The target is a thioesterase from Rhodospirillales.

Target sequence: MSKNSSEERRKNYREFIKVPTRWMDNDVYGHVNNVVYYSYFDTAVNGYLMKNAGLDFRLSQSVGVVVETGCQFHSEVSFPDILDVGIRVRRLGNTSVTYEIGIFREGYDSPAATGYFVHVYVQHGKMIPVPIPDDARAVLKNLLISN

Starting binder sequence: ERLKSELALAAAEELRRRLFDRLASQLPVPLGAEIVFRAEPVEADDPDREAVAATVTVRADGEVRIYRGRVSWPKDATEPEFILN

Predicted structure:
Amino acid sequence: MSKNSSEERRKNYREFIKVPTRWMDNDVYGHVNNVVYYSYFDTAVNGYLMKNAGLDFRLSQSVGVVVETGCQFHSEVSFPDILDVGIRVRRLGNTSVTYEIGIFREGYDSPAATGYFVHVYVQHGKMIPVPIPDDARAVLKNLLISN
Amino acid sequence: ERLKSELALAAAEELRRRLFDRLASQLPVPLGAEIVFRAEPVEADDPDREAVAATVTVRADGEVRIYRGRVSWPKDATEPEFILN
């Protein structure tokens, strides 16, 4: 588990994806339910890969499956916040990749949440681990952090 | 990495869904909390079966809450057919 810290800032992430919150994301206390944050991770990473690496889960031979994930919550988020979800890659393996994620409310430089998750790439339709496809690997290398 | 077999990965995905559904049906987790999901292969109680266990660990205010799940299947299984424990 790497740094998941409220001291991270926008400049520490490689790419950002905008994710609007939805009315239904709020719980009865008026804030986004903690588990919904994981859907923002999934949306940001998979959307980025579809757009930039052509990794369309409907057509692709392989997809990423989450085998580990963690999140630290620093401040609350609620509808109608718009989120800037920053992504970077901590480790890029043969079949696996570890992402680090920062969730920033639009207009804020401190994160509302920081987290990570581990994808294992599998053959689409089956759960057989496969090497990360070349197009996806090239895109992920651009997100890779040194250290 | 320990989850290299087809059925173990399918089990991990099902456990992630079920455990997060359980967490979502509970109370909100306080600010400053850390929530971690992890799945790993474990010894089955029956020698003819394989198993995966998973946890969602919530760390908040110096306390730890753990949600656990486990799935097993016959060693000769070729398709996902899980018995949730």

The structures and binding effects described here may be plausible, but all are computed and none is measured.

## Variant 1: F37Y/R38K

In the binder's first strand, F37 lies against target V67 and T69 and pairs backbones with T69, while R38 forms a salt bridge with target E68. F37Y/R38K is predicted to bind about as well as the start, which remains the running best. Y37 keeps the old contacts and adds target E68, which K38 touches without a salt bridge. The gain and loss may cancel, or both may be minor.

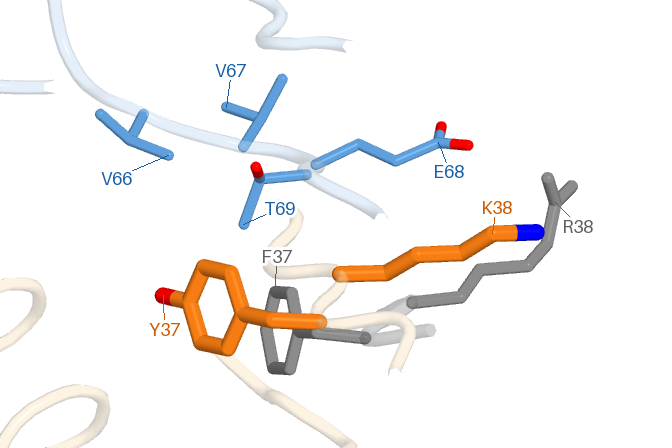
F37Y/R38K beside target V66, V67, E68 and T69, with old side chains in gray, new ones in orange and target residues in blue. Each close-up shows one of several predicted models, with close polar atoms joined by dashes; only those that persist from model to model count as bonds in the text.

## Variant 2: A10L/L31F

Binder A10, in the first helix, grazes target M127, and loop residue L31 rests on target S75 and E76. With A10L/L31F, the design is predicted to bind worse. The complex cannot be modelled reliably, so there are no contacts to show whether either larger side chain fits.

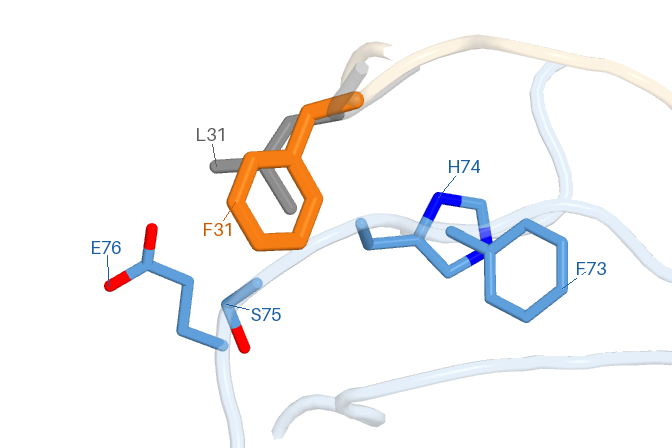
L31F near target F73, H74, S75 and E76.

## Variant 3: A10M/P28T

A10M/P28T replaces the same alanine near target M127, along with a loop proline that leans on target Y29. Predicted binding is essentially unchanged. Neither new residue holds a steady target contact, suggesting that the old contacts contribute little.

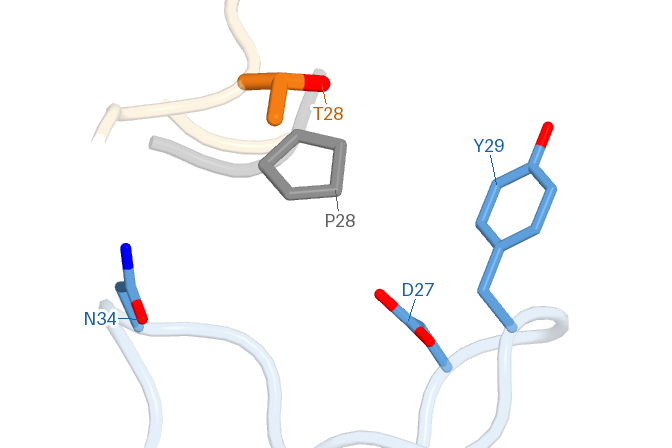
P28T with target D27, Y29 and N34.

## Variant 4: E6S/E34R

The binder's helix residue E6 lies on target M127 and I128, and its strand residue E34 on target M1 and Q72. E6S/E34R is predicted to bind no better or worse. S6 keeps both partners, R34 hydrogen-bonds to target Q72, and binder A10 settles against target M127. Neither negative charge appears essential.

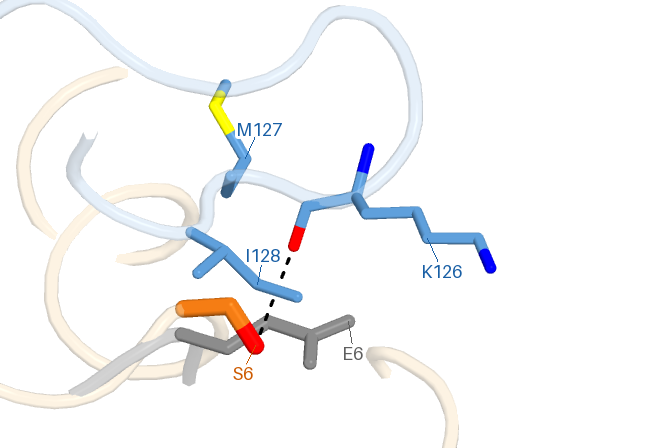
E6S beside target K126, M127 and I128.

## Variant 5: E1L/S5N

At the binder's N-terminus, E1 has no consistent partner and S5 only brushes target M127. E1L/S5N leaves predicted binding about level. Neither replacement engages the target steadily, which probably explains the indifference.

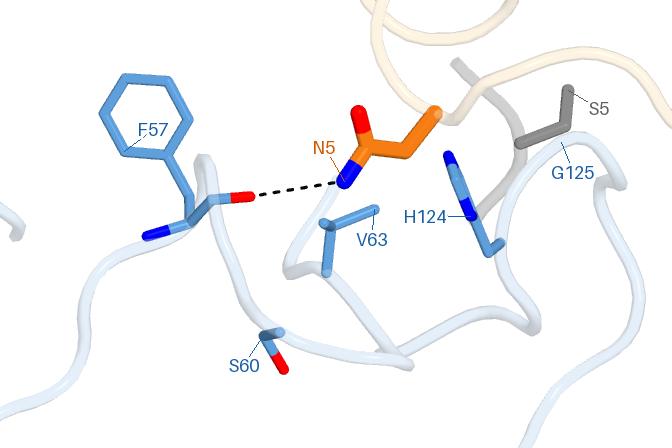
S5N, with the old binder overlaid on the new pose, and target F57, S60, V63, H124 and G125.

## Variant 6: E6P/I35V

Binder E6 contacts target M127 and I128. Strand residue I35 touches target F73, and its backbone hydrogen-bonds to target Y38 and C71. E6P/I35V is predicted to bind better and becomes the running best.

Both new residues keep these contacts, while binder L27 now meets target Y29 and binder V29 meets target F73. Proline may steady the start of the helix and suit its nonpolar neighbors, and the smaller valine may let the nearby loop settle closer. Because the changes arrive together, neither can take the credit alone.

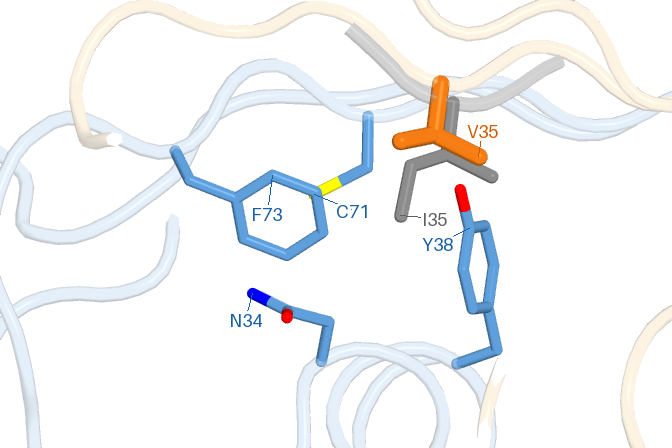
I35V among target N34, Y38, C71 and F73.

## Variant 7: F20M/V35I

From the binder helix, F20 presses against target V35, Y38 and T69, while the binder's own V35 contacts target Y38, C71 and F73. F20M/V35I is predicted to bind worse than the running best. M20 lacks the contact with target T69, and although I35 keeps valine's partners, binder V29 leaves target F73. Losing the aromatic ring, crowding the loop, or both could be responsible.

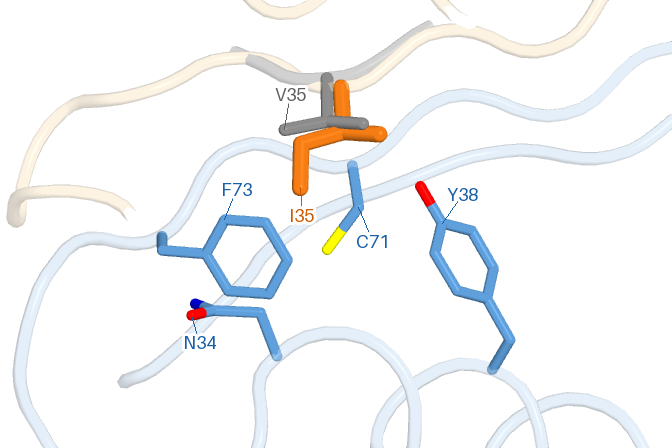
V35I among target N34, Y38, C71 and F73.

## Variant 8: L27G

Binder L27 sits in the loop after the helix, against target Y29. With L27G, the design is predicted to bind better, and the change joins E6P/I35V in the running best. G27 only skims target Y29 and N34, so its direct contacts do not explain the gain. Glycine's backbone freedom may help the loop join helix to strand with less strain.

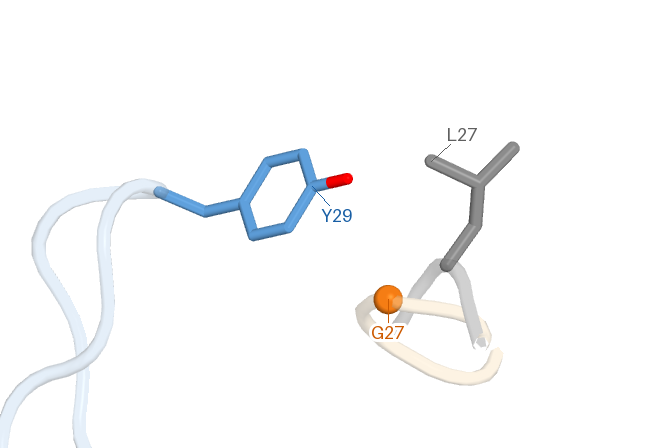
L27G next to target Y29.

## Variant 9: E34V

In the running best, binder E34 makes only glancing contact with target S2, C71 and Q72. E34V is predicted to bind much the same and is not carried forward. Valine does rest against target Q72, but this strand position seems to tolerate quite different side chains.

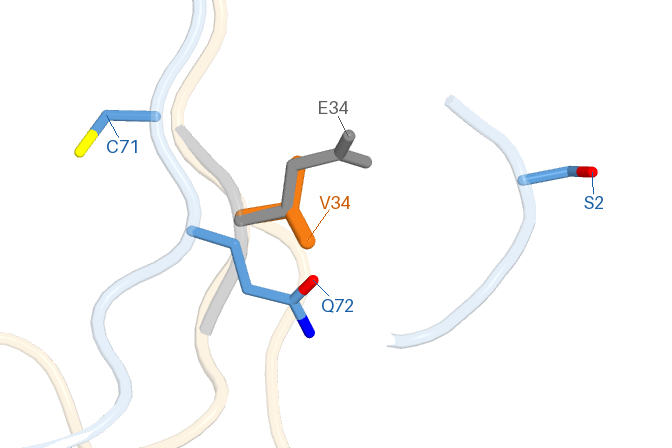
E34V near target S2, C71 and Q72.

## Variant 10: P6Y/L9V

Early in the binder helix, P6 covers target M127 and I128, and L9 nestles among target V120, M127 and P129. The P6Y/L9V variant is predicted to bind worse. Y6 adds target K126, V9 trades leucine's partners for target V65 and V122, and a backbone hydrogen bond from binder A24 to target N33 disappears. Valine is shorter and less suited to helices than leucine, a plausible cause, though the bulky tyrosine may contribute.

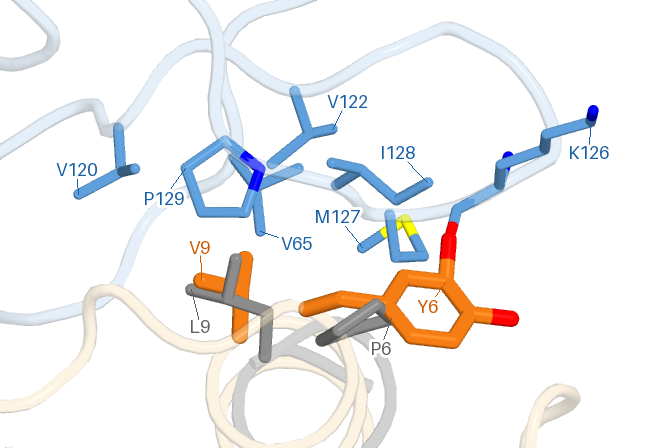
P6Y/L9V with target V65, V120, V122, K126, M127, I128 and P129.

## Variant 11: L31E/V35I

Binder L31 lies on target S75, and binder V35 contacts target Y38, C71 and F73. L31E/V35I is predicted to bind far worse. E31 touches target H74 instead, and I35 keeps valine's contacts. Binder A24 loses its bond to target N33, and binder V29 again parts from target F73. That recurring loss hints that isoleucine crowds the loop, while glutamate may be costly to pull out of water.

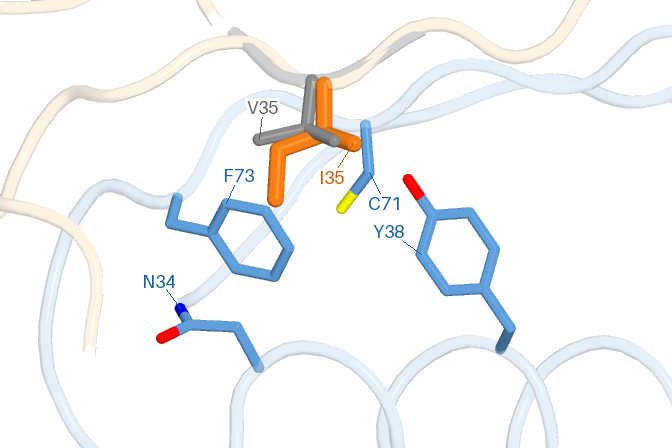
V35I beside target N34, Y38, C71 and F73.

## Variant 12: F20M

Binder F20 now sits against target V35 and Y38. On its own, F20M yields a design predicted to bind worse. Methionine retains target Y38 but lets go of target V35. A broad, rigid ring probably spans these two hydrophobic helix residues better than a flexible chain does.

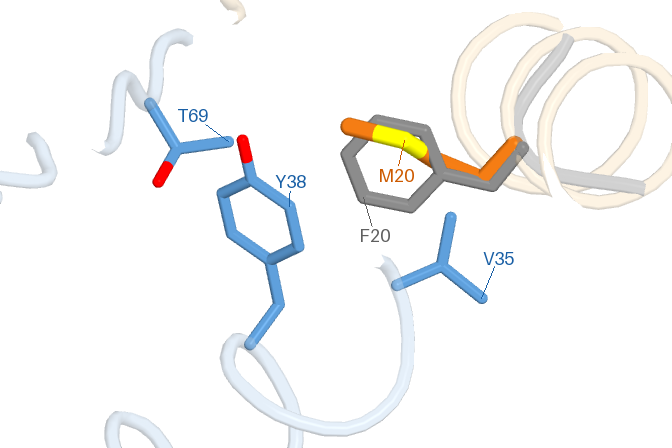
F20M facing target V35, Y38 and T69.

## Variant 13: P6L/G32Q

Binder P6 rests on target M127 and I128, while G32 begins the binder strand by pairing with the backbone of target F73. P6L/G32Q is predicted to bind much worse. The binder shifts position, leaving L6 on target F57 and Q32 scarcely reaching target F73 and H74. Binder L9 loses target M127 and P129, and binder A24 loses its bond to target N33. Disrupted strand pairing could underlie the shift, but the two changes cannot be separated here.

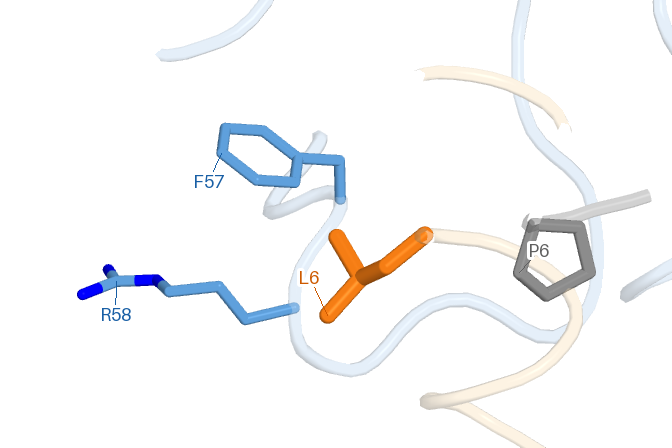
P6L, with the old binder overlaid on the new pose, near target F57 and R58.

## Variant 14: G32L

G32L alters only the glycine that pairs with target F73. This variant is predicted to bind far worse. The backbone bond survives, yet binder L9 comes off target M127 and binder A24 no longer bonds to target N33. Accommodating a side chain here may disturb the fit of the helix.

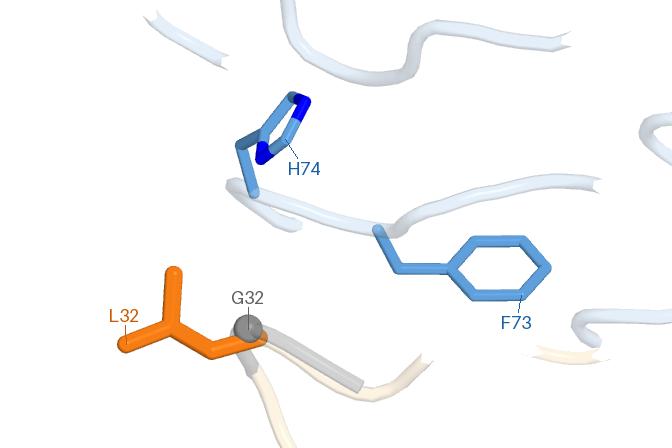
G32L beside target F73 and H74.

## Variant 15: G32S

G32S puts a small polar side chain on the same partner of target F73. It too is predicted to bind far worse. S32 hardly reaches F73, and the bond from binder A24 to target N33 is lost, although binder L9 and L31 pick up target V122 and H74, respectively. Since even serine is costly, the position probably needs glycine's minimal size or unusual backbone angles.

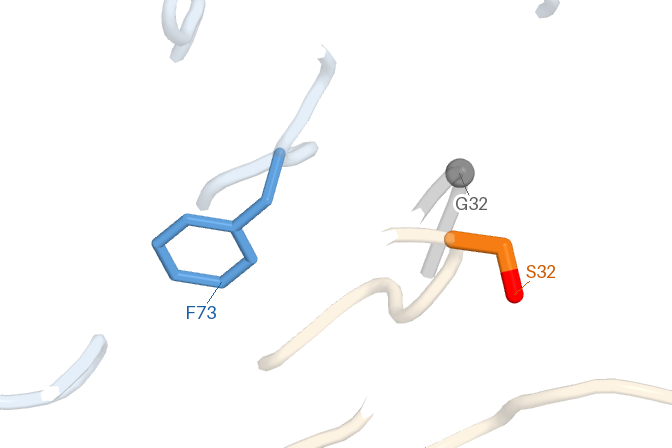
G32S beside target F73.

## Variant 16: L31E/V36A

Binder L31 touches target S75, and strand residue V36 lies over target G70. With L31E/V36A, the binder is predicted to bind much worse. E31 again moves to target H74, and A36 makes only faint contact with target Y38, T69, G70 and Y116. Both variants containing L31E fare badly, which casts suspicion on the charge, but neither isolates it, and uncovering target G70 may also matter.

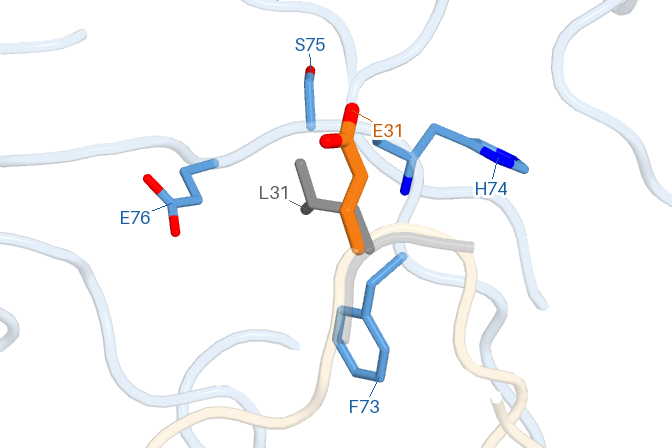
L31E near target F73, H74, S75 and E76.

## Variant 17: K4V

K4, in the binder's N-terminal loop, just brushes target P129. K4V is predicted to bind worse. Valine makes the same marginal contact, so the interface offers no clear explanation.

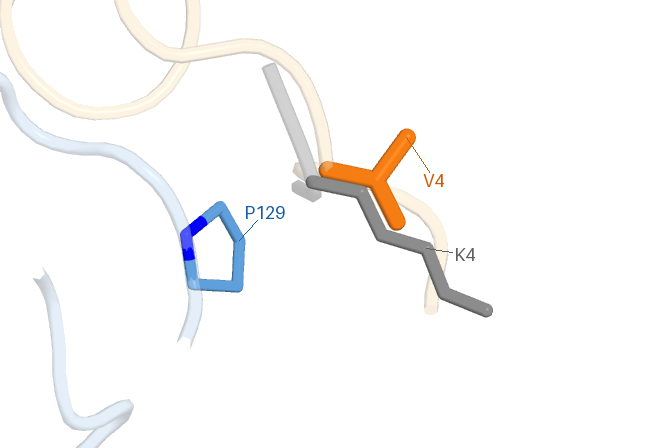
K4V near target P129.

## What this target wants

The best design overall carries E6P/L27G/I35V. It is predicted to bind far better than the start, and its interface is modelled with confidence.

Final binder sequence: ERLKSPLALAAAEELRRRLFDRLASQGPVPLGAEVVFRAEPVEADDPDREAVAATVTVRADGEVRIYRGRVSWPKDATEPEFILN

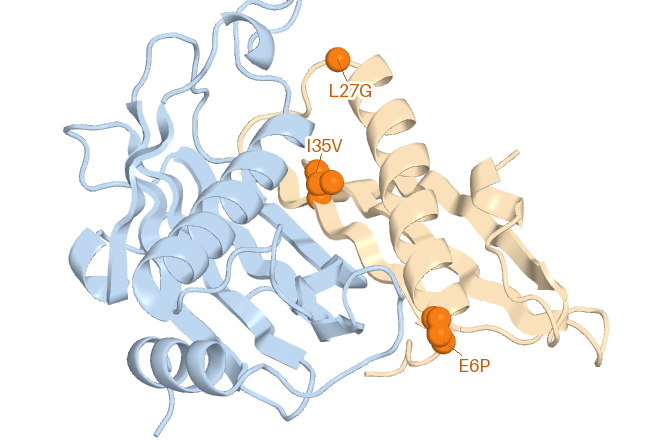
The whole final complex, with the target in pale blue, the binder in pale orange and side chains that differ from the start as orange spheres.

The predictions favor a binder strand that pairs along the target's strand from V67 to F73. Binder G32 and A33 bond to the backbone of target F73, and binder V35, F37 and A39 to target C71, T69 and V67, respectively. Glycine at binder position 32 is the clearest preference. Valine at 35 and 36 and leucine at 31 also look favorable, though only paired changes support this. Binder position 37 accepts either aromatic residue tried, and 38 either positive residue opposite target E68.

On the binder helix, the predictions favor hydrophobic side chains at two patches. Binder F20 supplies an aromatic ring for target V35 and Y38, with binder L23 and A24 alongside. Binder P6 and L9 cover the patch formed by target V120, M127, I128 and P129, although neither is tested alone. In the connecting loop, glycine is preferred to leucine at binder position 27, and the best model holds binder V29 against target N34 and F73.

Binder positions 1, 5, 28 and 34 appear tolerant of the changes tried. The predictions argue against adding a side chain at 32, exchanging the ring at 20 for methionine, or placing valine at 4. More tentatively, they disfavor a negative charge at 31, isoleucine at 35 and a shorter side chain at 9.